The starting design is a 118-residue nanobody that sits across a mostly helical face of its target, a bacterial HPr domain-containing protein.

Target sequence: MEIRQREMVIANRFGLHGRTSAILVETARKFEAEIKLVKDDMEADCKSILDVMSMACTKGTPVSIKASGPDAEEALAALAGLIAEGFGEQ

Starting design: QVQLQESGGGLVQPGGSLRLSCAASGFTSNTLSMSWVRQAPGEGREWVSSIFWLGGTKMYADSVKGRFTIARDNVKNTLYLLMDSLKSDDTAVYYCARLELLSPERSWGQGTQVTVSS

A model of the two together, with the target as the first chain:
């Protein structure tokens, strides 16, 4: 299966915190694909709330999303769109 | 109750155009995005395009970029897919899907058949 990847910048004022991390994780869990959030040299499983929260992504943080699996392109689009729209904050 | 109803499919020649519609009822503020997903006979589902509800961000699969346009009419609560330069590989049942934060699964319509044949 092919890995799909997109580079993004965290845009919402407070970044990934409890609520926005939960939104990201709940969205990722709707897909079969493996989905990783990459910051610097660290990867977080987008289906793990603990992984995502420990990344401590703030506004302006460059991140990459990698997805692999049968619905990887759709999963990537879903998560990239959440980040682009700032999780509905501000 | 959220209901999605697709229409606008049909038989078209290669190079032709179609507009698909998806009427949405029971819309809630929890909607994150709406999407078109297609499935050809004997194949898995293939994501086509999505539009995000709050900011209107549009995304397209590589296979349809430059040929398809997703749009939403907020007054009619209708999602559209404008399909240009159709190819035989676009033949599939096209489903409308709605992504909601609080639902464990996406909502799906019944599908509309698009057949591209010379």

All structures and binding effects here are computed rather than measured, and could be mistaken. Numbering is sequential along each chain, not by an antibody scheme, and residues are the binder's unless assigned to the target.

CDR2 hydrogen-bonds to target E85 through G55, G56 and T57, with F52 packed alongside and framework W47 resting on target E73, E74 and A77. CDR3 lies against target I23, E26 and K30, and its R106 forms a salt bridge with target E74. Each variant is made from the best design so far, the working design, and compared with it.

The first variant is G56Y, at a glycine whose backbone hydrogen-bonds to target E85. The predicted verdict is an equivalent binder, so glycine stays. Tyrosine keeps that bond and adds nothing, suggesting that the main chain does the work here.

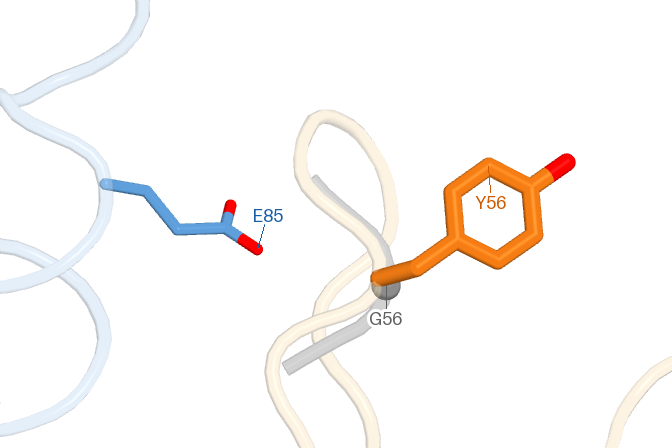
G56Y beside target E85, with the old residue in gray, the new one in orange and the target in blue. Throughout, dashed lines are the polar contacts of just the one model drawn; the text counts only contacts that most of the models share.

Next come W53R and R106N. W53 has no steady partner, while R106 pairs with target E74. Together they appear to compromise predicted binding severely, and the nanobody cannot be placed with confidence. I suspect the lost salt bridge, but the pair does not separate the two effects.

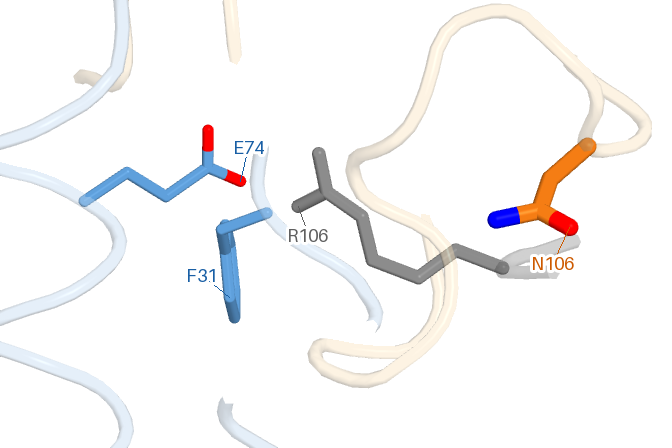
R106N laid onto the earlier design's pose, with target F31 and E74.

M59I and R106L replace a CDR2 methionine lying on target A77 and A80, and the same arginine. The modelled interface is likely far worse than the working design's. Again no reliable pose emerges. Leucine cannot pair with a carboxylate, though the branched isoleucine could also contribute.

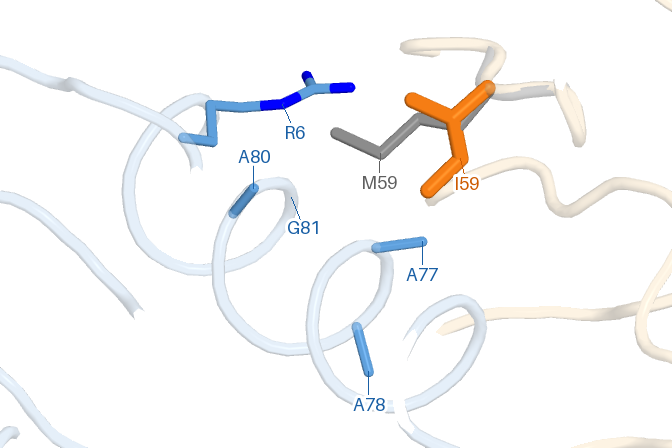
M59I laid onto the earlier design's pose, near target A77, A80 and G81.

L32Y and L54F put aromatics in place of leucines that touch target L82 and G88, respectively. The prediction is a comparable binder, and neither is kept. Both rings retain those partners, and F54 adds a backbone hydrogen bond to target E85. Extra bulk seems tolerated but unrewarded.

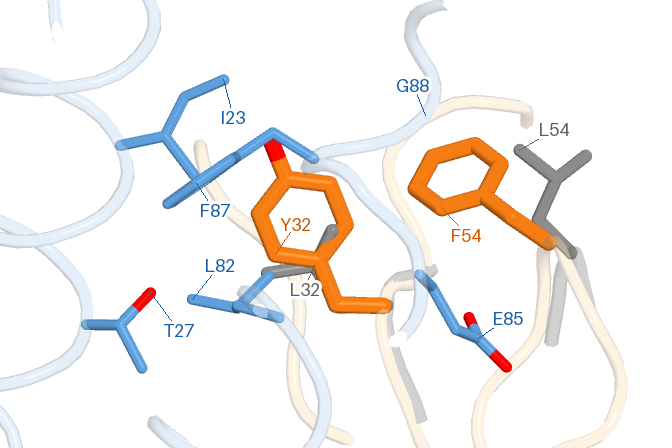
L32Y and L54F, with target L82, E85 and G88 among the neighbors.

R106Y changes only the arginine that pairs with target E74. It appears to weaken predicted binding drastically, leaving no dependable pose. Replacing this residue is therefore damaging on its own, probably because a tyrosine hydroxyl cannot stand in for a positive charge.

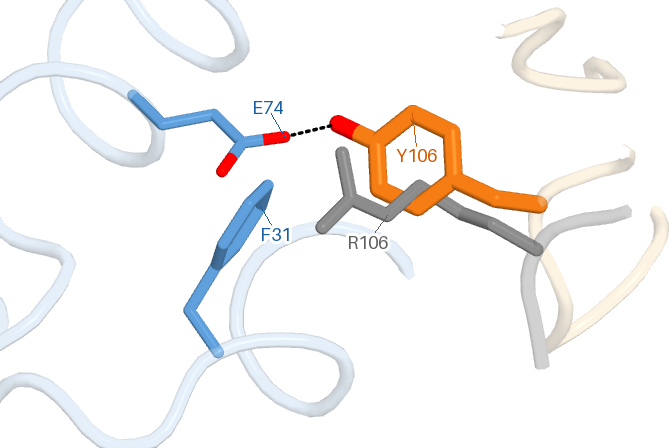
R106Y beside target F31 and E74.

S33Y enlarges a CDR1 serine that makes no consistent contact. The computed interface is likely better, and this becomes the working design. Y33 hydrogen-bonds to target E74 and rests on target A78, while S35 gains a hydrogen bond to target E74 and L32 reaches target T27. The ring plausibly fills unused space, though the contacts alone cannot say which feature matters.

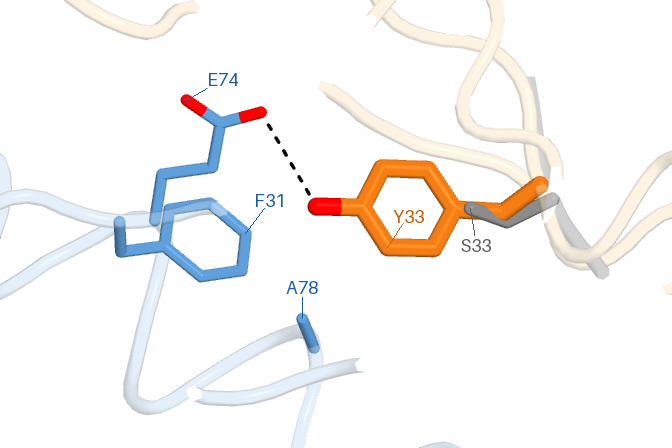
S33Y with target F31, E74 and A78.

F52M replaces the CDR2 ring covering target A78, G81, L82 and E85. The predicted verdict is an improved binder, and it is carried forward. Methionine gives up target A78 and keeps the rest. Y33 now also packs against target E74, and E100 loses its backbone bond to target K30. A flexible chain may leave the tyrosine more room to settle.

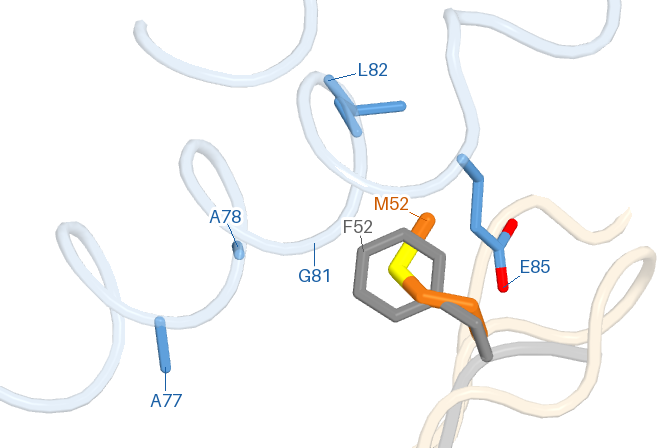
F52M against target A78, G81, L82 and E85.

L99P alters a CDR3 leucine that now leans on target K30 and F31. It appears to cost a great deal of predicted binding. Proline only grazes target K30, and although E100 regains its backbone bond, Y33 loses its hold on target F31 and E74. The leucine probably supports that neighboring packing, and proline may also distort the loop.

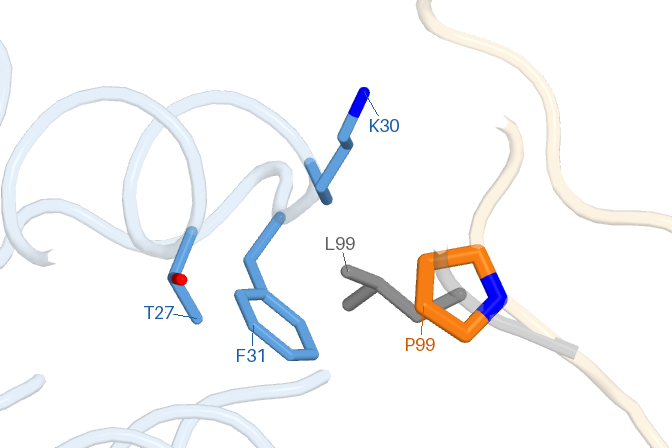
L99P near target T27, K30 and F31.

R106W replaces the arginine, which now touches target F31 as well as pairing with target E74. The modelled interface is likely much poorer. No convincing pose is found, so a large aromatic surface seems no substitute for the charge.

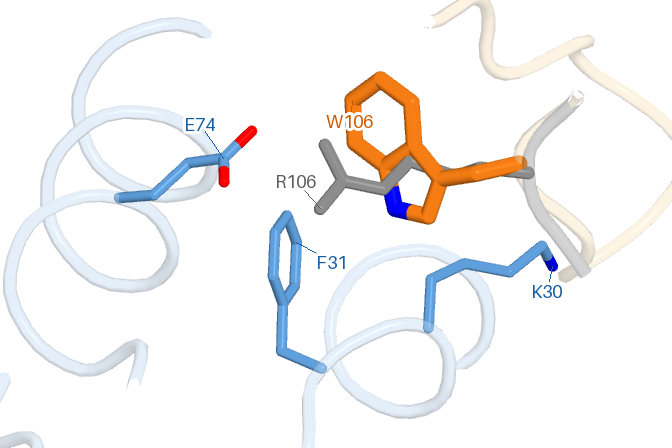
R106W laid onto the earlier design's pose, with target K30, F31 and E74.

E100T changes a CDR3 glutamate that only brushes target K30. The prediction is an impaired binder. T100 makes a backbone hydrogen bond to that lysine, while Y33 loses its packing on target E74. This trade does not clearly explain the result, though a β-branched residue might shift the loop.

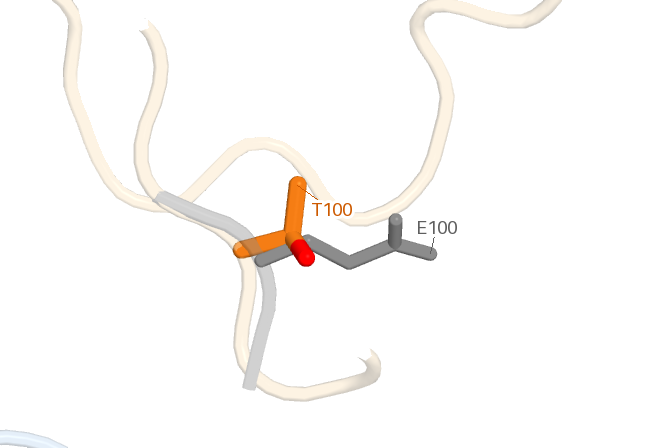
E100T, with no target residue close enough to be drawn.

S103D puts an acid in place of a serine whose backbone bonds to target K30. It appears to reduce predicted binding. The bond survives, but L32 slips off target L82. The local contacts offer no explanation, and repulsion from the binder's own E100 and E105 is only a guess.

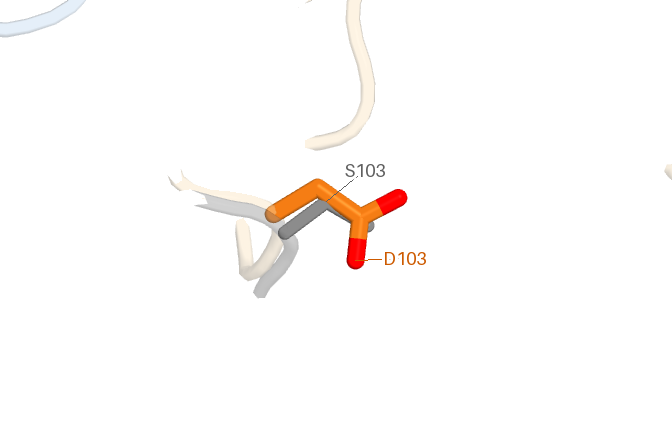
S103D, with no target residue within drawing range.

S50T and L99H come together, at a CDR2 serine on the fringe of target E74 and the leucine on target K30 and F31. The computed interface is likely far worse. T50 has no steady contact, H99 keeps only target K30, and Y33 lets go of target F31 and E74. The resemblance to L99P points toward position 99, without clearing S50T.

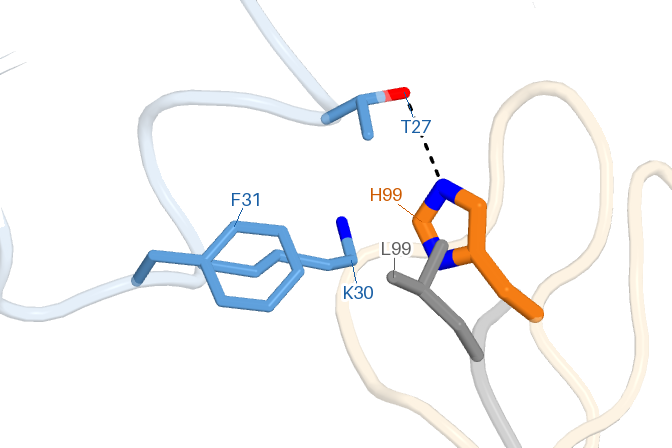
L99H near target T27, K30 and F31.

Y33N removes the ring that lies on target F31, E74 and A78 and hydrogen-bonds to that glutamate. The predicted verdict is an equivalent binder, and tyrosine stays. N33 scarcely reaches target A78, and L32, S35 and D62 lose contacts. However, M59 gains target G81, E100 bonds to target K30, and R106 adds a salt bridge to target D71. These gains may compensate, so the tyrosine's contacts do not look indispensable.

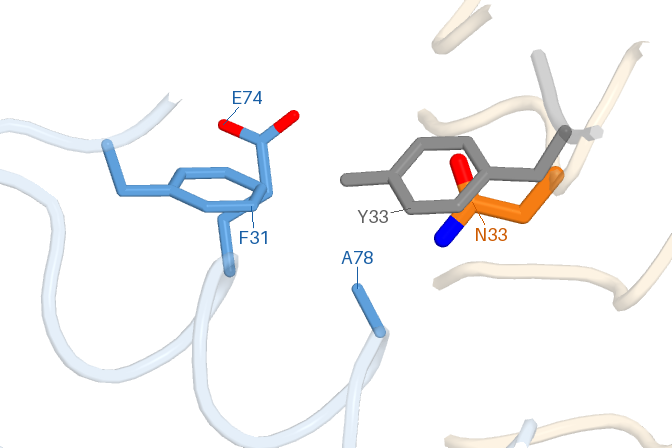
Y33N with target F31, E74 and A78.

S50H and R106F replace the serine skirting target E74 and the arginine engaging target F31 and E74. The pair appears to compromise predicted binding badly. H50 packs against target A77 and A78, and F106 keeps target F31, but the salt bridge goes, along with the S35 hydrogen bond and some Y33 packing. The missing charge is again my main suspect, though histidine may share the blame.

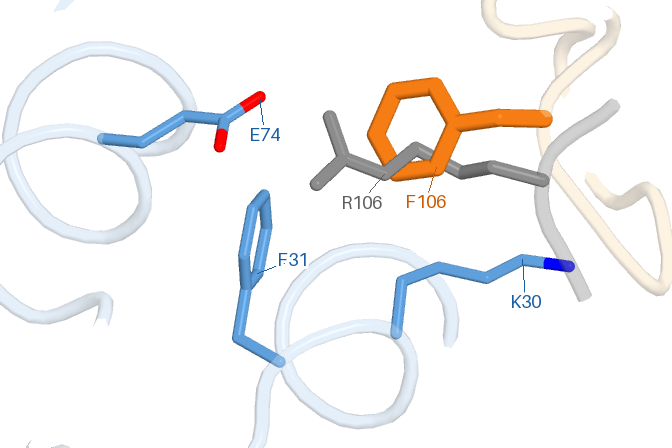
R106F beside target K30, F31 and E74.

M59Y enlarges the methionine resting on target A77. The modelled interface is likely worse than the working design's. Yet tyrosine covers target A77, A80 and G81 and hydrogen-bonds to that glycine's backbone. L32 loses target L82, so the local gain may come at the expense of the fit elsewhere.

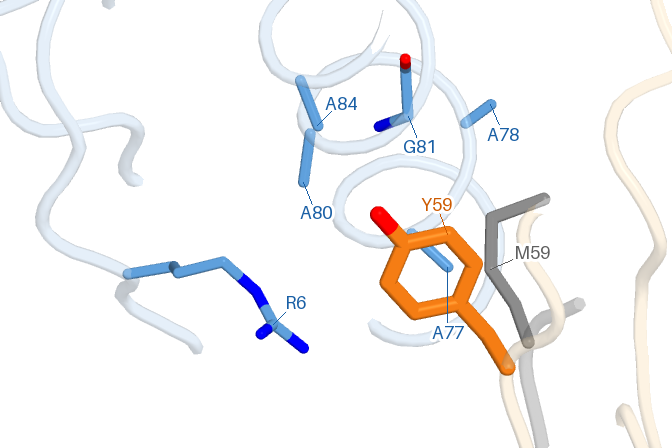
M59Y among target residues including A77, A80 and G81.

L32Q and L54N put amides in place of the leucine on target L82 and the one just reaching target G88. The prediction is an improved binder, and both join the working design. Q32 still packs against target L82, N54 has no steady partner, and G55 loses its backbone bond to target E85. The contacts do not explain the gain, and neither substitution can be credited alone. Polar groups may simply suit partly exposed sites.

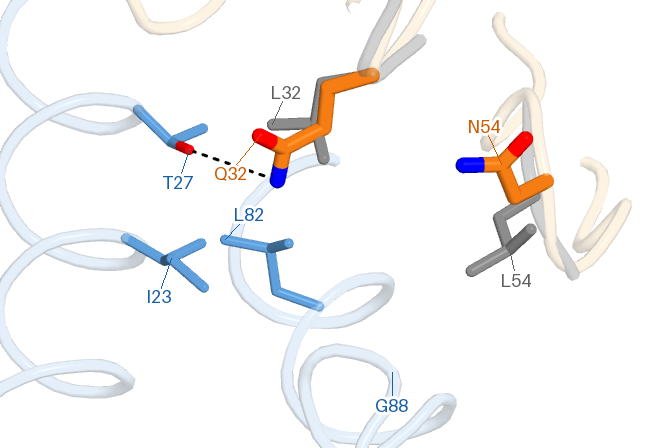
L32Q and L54N with target I23, T27, L82 and G88.

Y33F and S50D remove the hydroxyl of the tyrosine bonded to target E74 and replace the serine at that glutamate's edge. They appear to undermine predicted binding severely, and no trustworthy pose remains. Since Y33N is tolerated, I suspect repulsion between D50 and target E74, but neither change is tested alone.

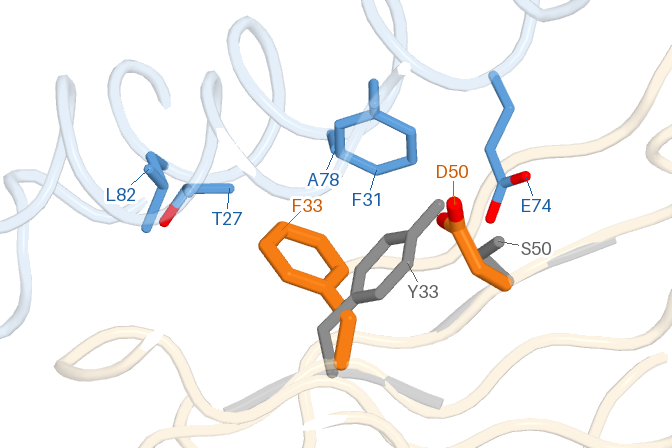
Y33F and S50D laid onto the earlier design's pose, near target F31, E74 and A78.

E105D shortens a CDR3 glutamate in marginal contact with target K30. The computed interface is likely far worse, with no well-defined pose. So faint a contact does not account for this. With the charge unchanged, side-chain length may matter to the loop's shape.

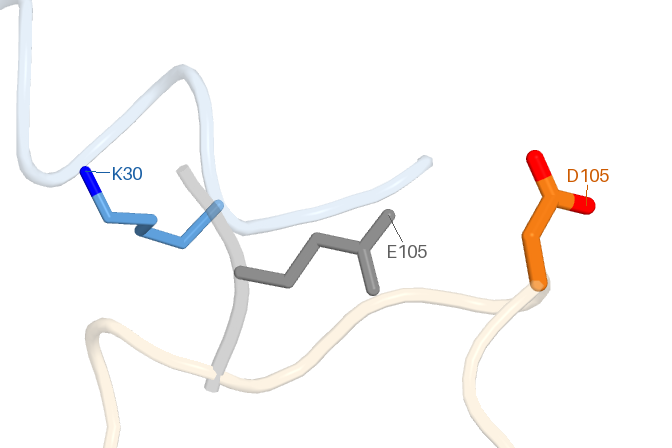
E105D laid onto the earlier design's pose, with target K30.

The best design overall carries L32Q, S33Y, F52M and L54N. It is predicted to bind far better than the start, through a confidently modelled interface that also includes a salt bridge from framework R45 to target E32.

Final design: QVQLQESGGGLVQPGGSLRLSCAASGFTSNTQYMSWVRQAPGEGREWVSSIMWNGGTKMYADSVKGRFTIARDNVKNTLYLLMDSLKSDDTAVYYCARLELLSPERSWGQGTQVTVSS

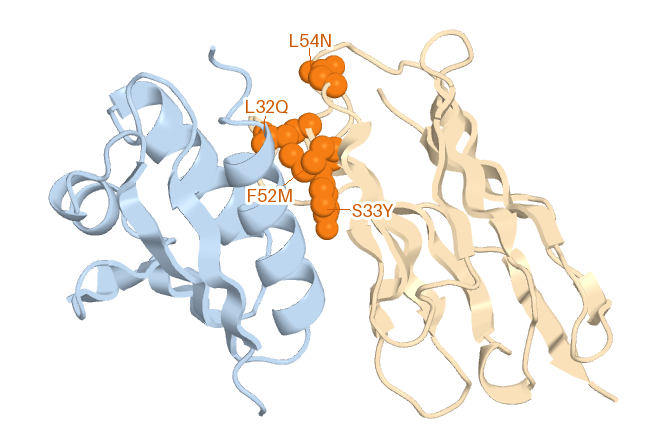
The final complex, with the target pale blue, the binder pale orange and side chains that differ from the start as orange spheres.

The predictions favor a binder that meets target E74 with arginine at 106, supported by hydrogen bonds from Y33 and S35, although asparagine at 33 does about as well. They favor leucine at 99 against target K30 and F31, and flexible methionine over phenylalanine at 52, against target G81, L82 and E85. W47, M59 and L101 supply further packing, while G56 and T57 hydrogen-bond to target E85 and the CDR3 backbone holds target K30. At 32 and 54, a pair of amides is preferred to leucines, and aromatics bring no gain.

The predictions argue against replacing R106 or L99, putting tyrosine at 59 and, less certainly, placing an acid at 50. They also favor leaving E100, S103 and E105 alone, since even modest substitutions in this part of CDR3 weaken predicted binding, however little those side chains seem to touch.